User: What is the target, and where is the binder meant to sit?

Target sequence: MSDPLATLLSDLESARARKPSDDIENLPRAVVLEAVDAVHRYLLNIGVEDRLRAPLLHLIGAMQDLEQGRKNPMLAPGPYTETGQVSRQLDVAEYAMAAAAVTIMAQQPGVSTEKALSDIARAIGTETKVLREFRKNIGKGRANKDAIREYDEWRTIRRRYKEIPASDFVDIMMDKAKRLQLQKG

Starting binder: MTERERRFAEAFNAAVERRFAEAGDPSEGERARIIRRVRDRVEVAVSIEEFADALANGETPERR

Structure prediction before any mutation:
């Protein structure tokens, strides 16, 4: 019976051995794919169930598509994702701002929370379910402390400027979020 | 510098100092993230205030 951790470390070493030196910035995609595959095999070897490993298999398949010159939507440029892992996003503050925008709109007569979620998720280029889970975690106090602070501060700012229609307020918020996303360099 | 710009500069500095104090002894990277986050919020607040002023003066607020 082999030691799964020792096997993982050996496989990761083998993947890195294909690199001509310590040039980390230019790792070939094949080296990266081999390393990800080694991690997936480790999880299989320690008994992680298929359902929990499936996202890694989808990533491996997408990277294999790219190695074969085929397109794969999972790895296409763009703001969308099917992973649903909001906490791994580059800017938690943008998601907190979006979550606050949902609450501001949902407090308006005739605006449902689901409608607000859908509209604002579309505006920032994320999935409705991702934004819903992020906002739910803030409400339960189970979110990053900075996210909760940003969410509460935007709602405080909203109260200060109630003369502005809620939709205009939210449009200004979302316009800034879009510009920040485009200006990443 | 306009009165609005001065007022927001003061609010920016106060918010940054408050967050530095809350973080304790933040690293250079943490300081940079705090400054960027506060700057982004102040920029939106300025845009909101400009919109409100246009409404109060009967002007068409700037939109894209």
């Amino acid at each position: 019976m082999s030691d799964p951790l020792a096997t993982l470390l050996s496989d990761l070493e083998s993947a890195r051995a294909r690199k001509p030196s310590d040039d980390i910035e230019n790792l070939p995609r094949a080296v990266v794919l081999e390393a990800v595959d080694a991690v997936h095999r480790y999880l299989l070897n320690i008994g992680v169930e298929d359902r929990l490993r499936a996202p890694l298999l989808h990533l491996i398949g997408a990277m294999q598509d790219l190695e074969q010159g085929r397109k794969n939507p999972m790895l296409a440029p763009g703001p969308y994702t099917e992973t649903g892992q909001v906490s791994r996003q580059l800017d938690v503050a943008e998601y907190a701002m979006a979550a606050a925008a949902v609450t501001i709109m949902a407090q308006q007569p005739g605006v449902s929370t689901e409608k607000a979620l859908s509209d604002i998720a579309r505006a920032i280029g994320t999935e409705t379910k991702v934004l819903r889970e992020f906002r739910k975690n803030i409400g339960k106090g189970r979110a990053n402390k900075d996210a909760i602070r940003e969410y509460d501060e935007w709602r405080t700012i909203r109260r200060r400027y109630k003369e502005i229609p809620a939709s205009d307020f939210v449009d200004i918020m979302m316009d800034k979020a879009k510009r920040l996303q485009l200006q990443k360099g | 510098m306009t009165e609005r710009e001065r007022r927001f500069a003061e609010a920016f500095n106060a918010a940054v100092e408050r967050r530095f104090a809350e973080a304790g002894d933040p690293s250079e990277g943490e300081r940079a993230r705090i400054i960027r986050r506060v700057r982004d919020r102040v920029e939106v607040a300025v845009s909101i205030e400009e919109f409100a002023d246009a409404l109060a003066n009967g002007e068409t607020p700037e939109r894209r």

Reply: The target is a DUF3102 domain-containing protein from an unclassified Mesorhizobium. The site is mostly helical, with a loop carrying Tyr161 and Ile164, and mixes hydrophobic and charged side chains. The design is a 64-residue minibinder that starts without a reliable placement on the target. All structures and outcomes here are predictions, and no experiment supports them.

User: What does V44Q, in the binder's second helix, do?

Reply: Predicted binding is reduced. Neither the valine nor the more polar glutamine version docks convincingly, so contacts cannot explain the difference. The start remains the parent sequence, the best so far and the one to which each change is made.

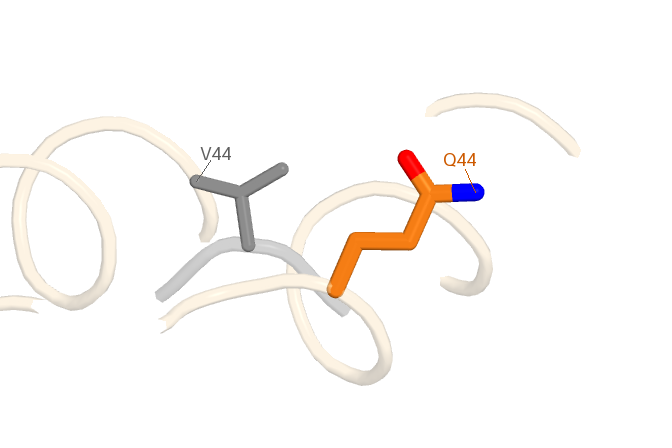
V44Q is shown with the old side chain gray and the new one orange; target residues are blue in close-ups, but none is near enough here. The close-ups each come from a single predicted structure, whose polar contacts are dashed; the text goes by what most predictions agree on, which may be fewer bonds.

User: And E49A, further along that helix?

Reply: This variant comes out ahead in the prediction and becomes the parent sequence. The binder now has a definite placement, with its Ala49 just grazing the target's Tyr161. So light a contact suggests that the benefit lies in removing a long, charged glutamate from beside the aromatic ring.

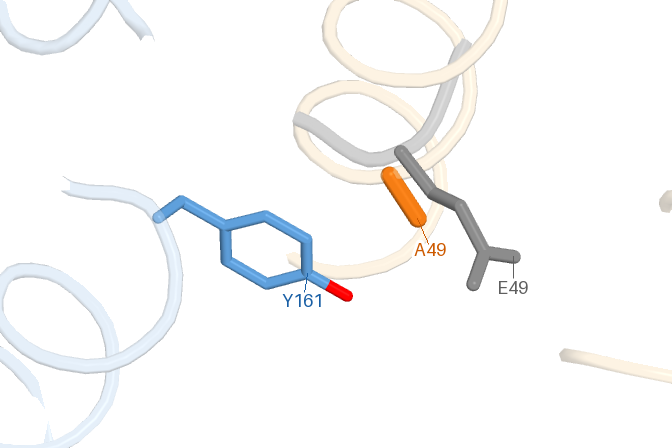
E49A is shown beside the target's Tyr161.

User: What about L55F?

Reply: Predicted binding is essentially unchanged, so leucine stays. The binder's Leu55, in the second helix, rests against Ile164 in the target's loop, whereas phenylalanine meets neighbouring Pro165. One hydrophobic contact seems to replace another of similar value.

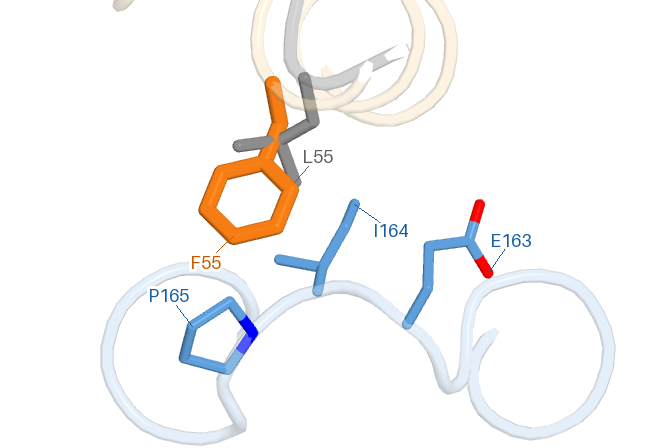
L55F appears with the target's Glu163, Ile164 and Pro165.

User: How does V44F fare?

Reply: Computed binding goes down sharply. In the parent sequence, Val44 nestles against the target's Trp154, Ile172, Met173 and Lys176, but with phenylalanine the binder has no dependable placement. This largely hydrophobic patch probably lacks room for a rigid ring. Valine is kept.

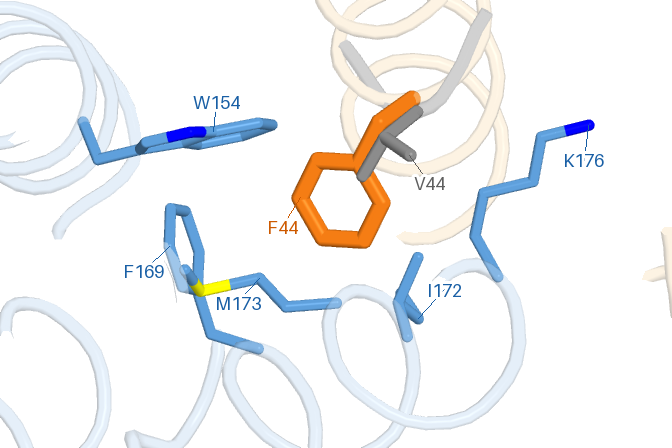
V44F is overlaid on the parent sequence's pose, among the target's Trp154, Phe169, Ile172, Met173 and Lys176.

User: What happens with the charge reversal E43K next door?

Reply: It is predicted to bind far worse and is dropped. The binder's Glu43 forms a salt bridge with the target's Lys176, and with lysine there the docking becomes uncertain. The likely cause is that an attraction gives way to repulsion between two positive side chains.

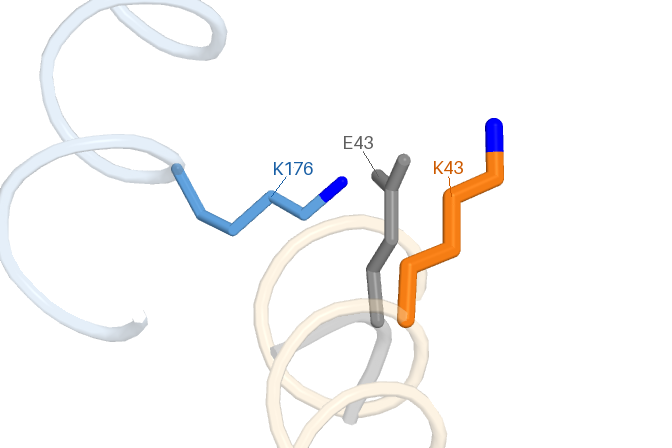
E43K is drawn with the target's Lys176.

User: And A49V?

Reply: The variant comes out behind in the prediction, so alanine stays. Where the binder's Ala49 brushes the target's Tyr161, valine leaves the complex without a trustworthy arrangement. Valine branches close to the backbone and suits helices less well, and either crowding or that weaker helix preference could be responsible.

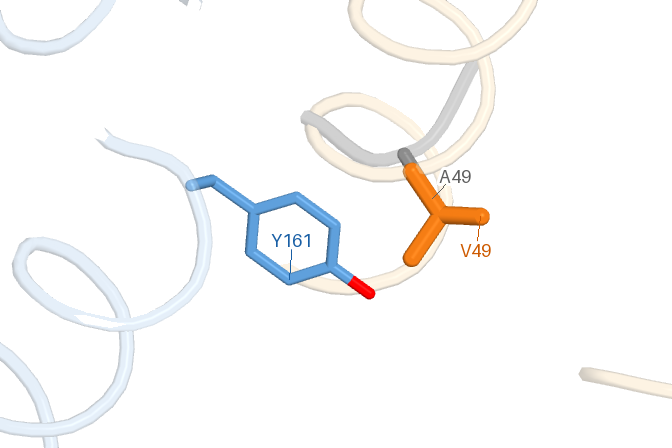
A49V is shown next to the target's Tyr161.

User: What does V44I give?

Reply: Predicted binding is improved, and Ile44 joins Ala49 in the parent sequence. Valine contacts the target's Trp154, Ile172, Met173 and Lys176, while isoleucine keeps only Trp154 and Lys176. The binder's Arg4 also comes near the like charge of that lysine, so the contacts do not explain the gain. Given the glutamine and phenylalanine results, a reasonable inference is that this position suits a medium-sized aliphatic side chain.

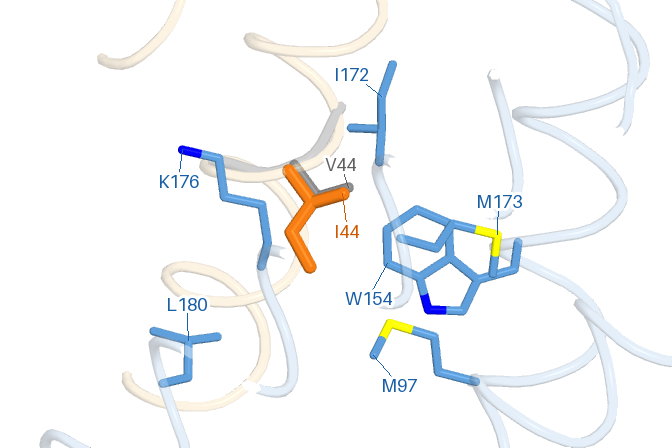
V44I is surrounded by the target's Met97, Trp154, Ile172, Met173, Lys176 and Leu180.

User: How about F51I, also in the second helix?

Reply: It is far inferior by the score, and phenylalanine is retained. The binder's Phe51 lies against the target's Ile164, Asp168 and Ile172, whereas the isoleucine variant cannot be placed with confidence. Being hydrophobic is apparently not enough here: the broad ring may span the target's loop and helix in a way a shorter, branched chain cannot.

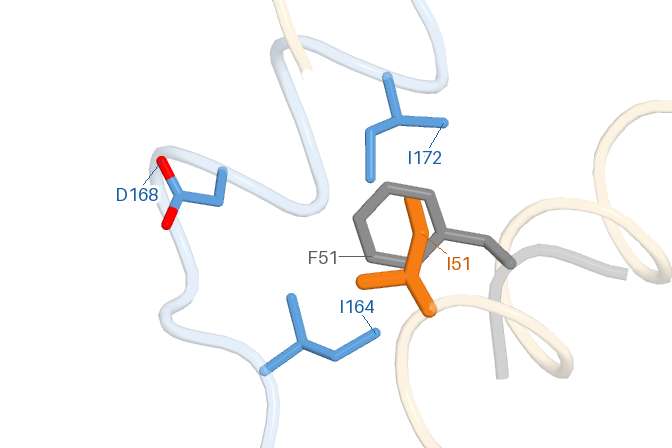
F51I is shown with the target's Ile164, Asp168 and Ile172.

User: What does adding a hydroxyl with A52S do?

Reply: Computed binding stays about level. Like the binder's Ala52, serine sits against the target's Tyr161 and Ile164, and it adds a hydrogen bond to Glu163 in the same loop. The binder's Ile44 also reaches the target's Leu180. The new bond may do little more than replace one to water, and the change is not carried forward.

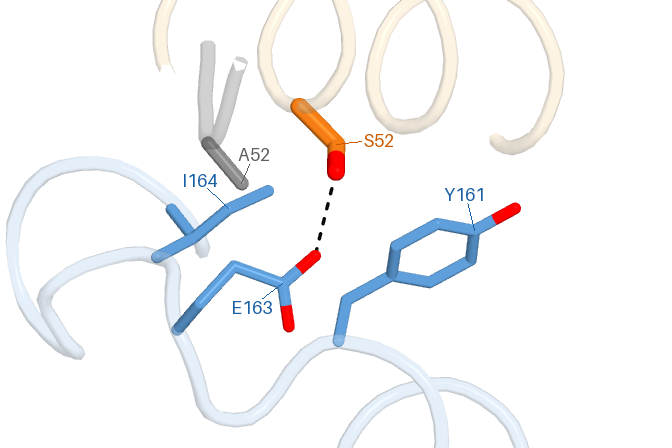
A52S faces the target's Tyr161, Glu163 and Ile164.

User: And A49D?

Reply: This variant is predicted to bind worse, so Ala49 remains. Alanine by now sits snugly on the target's Tyr161, and aspartate keeps that contact while adding a hydrogen bond to it. Elsewhere, the binder's Glu43 and Ile44 gain contact with the target's Leu180, Ile44 also meets the target's Ala177, and the binder's Arg37 leaves the target's Ala93. Partly burying a carboxylate may cost more than the bond returns. With glutamate and valine also behind alanine, the position seems to prefer something small and uncharged.

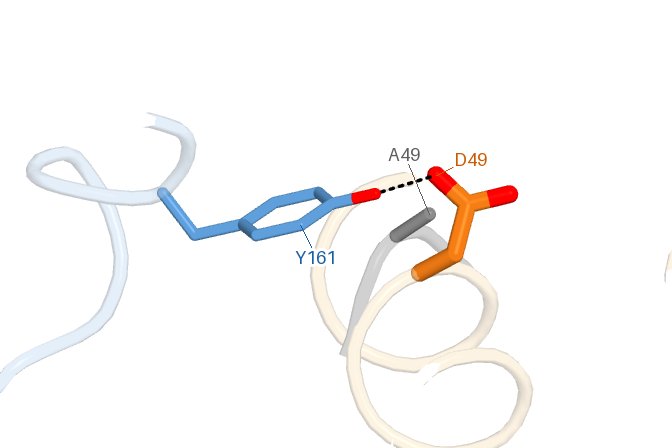
A49D is drawn beside the target's Tyr161.

User: What about R18E, in the binder's first helix?

Reply: Predicted binding is about the same, and arginine stays. The binder's Arg18 only skims the target's Glu153, and glutamate makes no lasting contact. There seems to be little to lose here, even with the charge reversed.

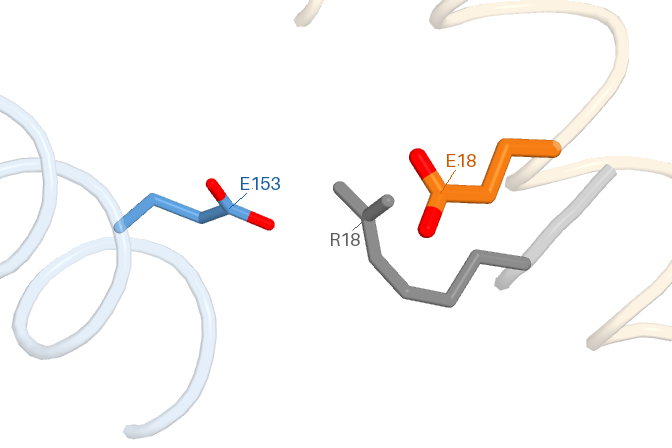
R18E appears with the target's Glu153.

User: How does A52R compare?

Reply: It roughly ties with the parent sequence in the prediction and is not adopted. Arginine preserves alanine's contacts with the target's Tyr161 and Ile164, and lies along the target's Glu163 to form a salt bridge. The binder's Ile44 again picks up the target's Leu180. Position 52 apparently has room for a long chain, but an exposed ion pair may barely repay the cost of holding it still.

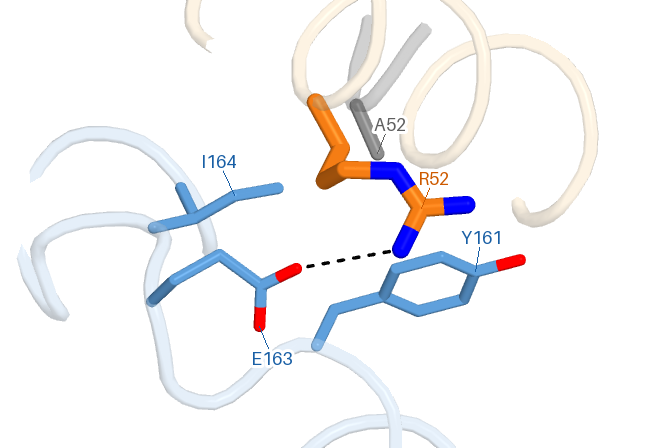
A52R is shown with the target's Tyr161, Glu163 and Ile164.

User: And L55T?

Reply: Computed binding hardly moves. The smaller, more polar threonine gives up leucine's contact with the target's Ile164 and finds no stable replacement. Together with the phenylalanine variant, this suggests that the binder's position 55 contributes little. Leucine is kept.

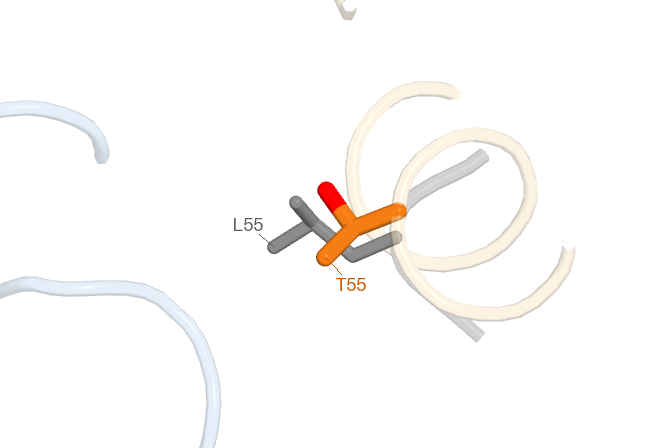
L55T is shown with no target residue near enough to draw.

User: What does R64E do at the binder's C-terminus?

Reply: Predicted binding is effectively unchanged, as is the parent sequence. Arg64, in the binder's tail loop, glances off the target's Asp175, Lys176 and Arg179, while glutamate grazes only Lys176. Loose contact with a patch of mixed charge plausibly favors neither sign.

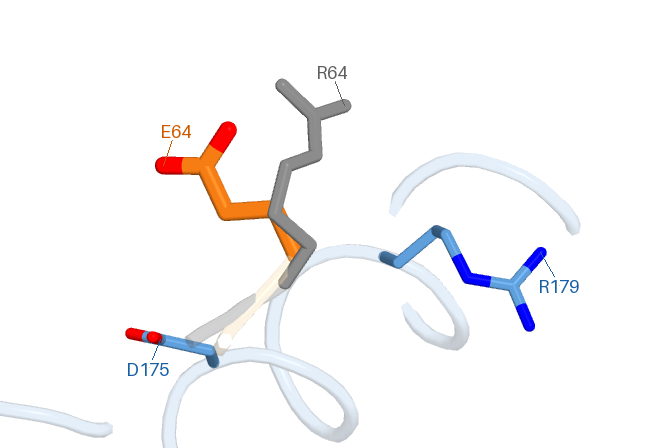
R64E is drawn with the target's Asp175 and Arg179.

User: What about R37I, in the second helix?

Reply: Computed binding goes up, and Ile37 enters the parent sequence. The binder's Arg37 leans on the target's Ala93 and forms a salt bridge with its Asp146. Isoleucine gives up that bridge but fits against the target's Ala93, Asp146 and Glu150. Salt bridges also appear from the binder's Arg19 to the target's Glu150, and from the binder's Arg41 to the target's Glu153. Removing one long, positive side chain may let other arginines settle onto this acidic helix.

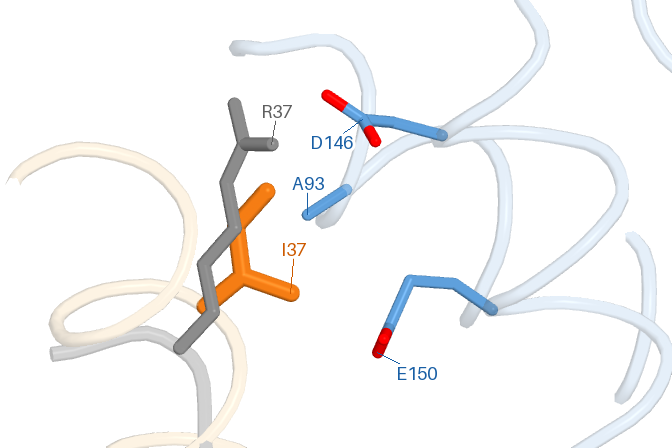
R37I is shown among the target's Ala93, Asp146 and Glu150.

User: And I37P at the same position?

Reply: The two are about even by the score, and isoleucine stays. Proline makes only faint contact with the target's Ala93 and Glu150, and the binder's Arg19 loses its bridge to the latter. The binder's Ser47 gains contact with the target's Lys176, while the binder's Arg36 nears the like-charged target Lys184. Proline usually strains a helix, so its tolerance suggests that losing arginine matters more here than isoleucine's particular fit.

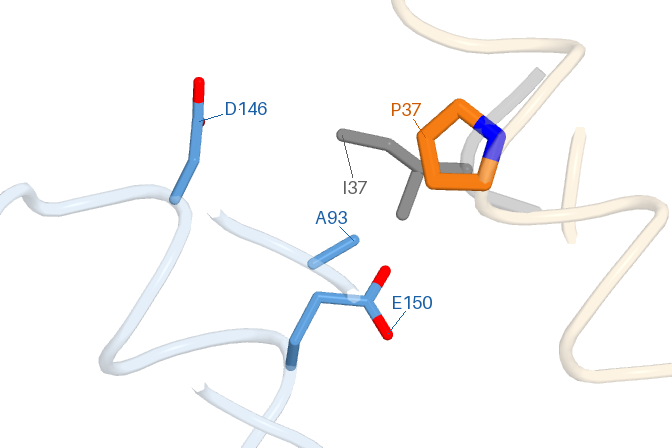
I37P appears with the target's Ala93, Asp146 and Glu150.

User: How does R64K fare?

Reply: It is predicted to bind about as well as the parent sequence, which keeps arginine. The binder's Arg64 now rests on the target's Asp175, whereas lysine lightly touches the target's Asp175, Lys176 and Arg179. Neither preserving nor reversing the charge makes much difference at this end.

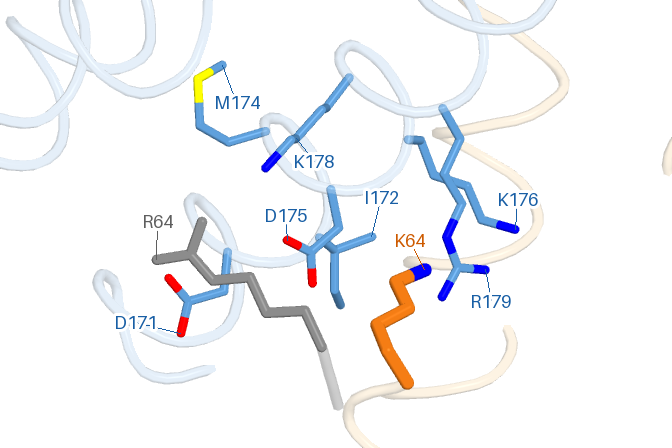
R64K is shown near target residues including Asp175, Lys176 and Arg179.

User: What happens with R4E, in the first helix?

Reply: Predicted binding is greatly reduced, and the change is rejected. Neither arginine nor glutamate holds a steady contact with the target, yet the binder shifts. Its Arg36 meets the target's Glu25, with a backbone hydrogen bond, and its Arg39 pairs with the target's Asp23, while its Arg41 loses the bridge to the target's Glu153. Direct contacts at position 4 do not explain this; an effect on the binder's own fold or charge balance is possible.

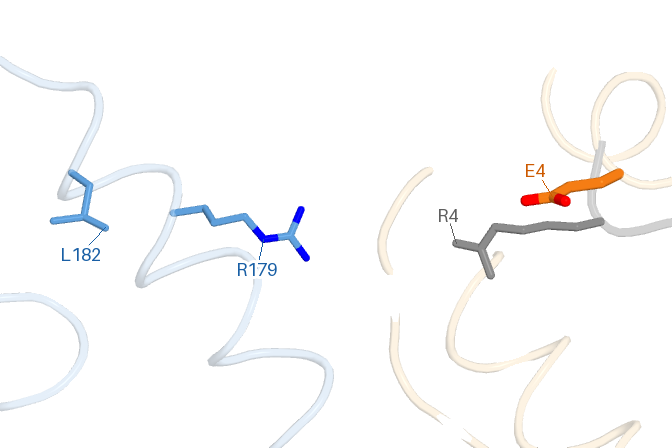
R4E is drawn with the target's Arg179 and Leu182.

User: Which design is best overall?

Reply: The one combining E49A, V44I and R37I. It is predicted to bind far better than the start, and its interface is modelled with confidence.

Final sequence: MTERERRFAEAFNAAVERRFAEAGDPSEGERARIIRIVRDRVEIAVSIAEFADALANGETPERR

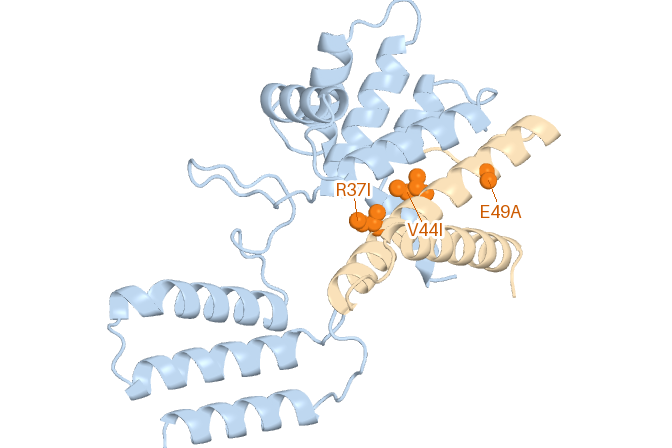
The whole final complex is shown with the target pale blue, the binder pale orange and the side chains that differ from the start as orange spheres.

User: So what does this target want from a binder?

Reply: The predictions favor a helix with a closely fitted hydrophobic face. On the binder, that means a medium aliphatic Ile44 against the target's Trp154, a small Ala49 against its Tyr161, and an aromatic Phe51 across its Ile164, Asp168 and Ile172. The binder's Ile48 also lies on the target's Tyr161, Phe169 and Ile172, though no variant tests it.

Around that face, the modelled complex pairs binder arginines with target acids: Arg41 with Glu150 and Glu153, Arg19 with Asp146 and Glu150, Arg33 with Asp146, Arg36 with Asp91, and Arg63 with Asp168. These pairs are not tested individually, and at binder position 37 a compact, uncharged residue is favored over arginine. Binder positions 18, 52, 55 and 64 tolerate the changes tried.

For predicted binding, the things to avoid in the binder are glutamine or a bulky ring at 44, acidic or branched side chains at 49, loss of the ring at 51, and charge reversal at Glu43 or Arg4.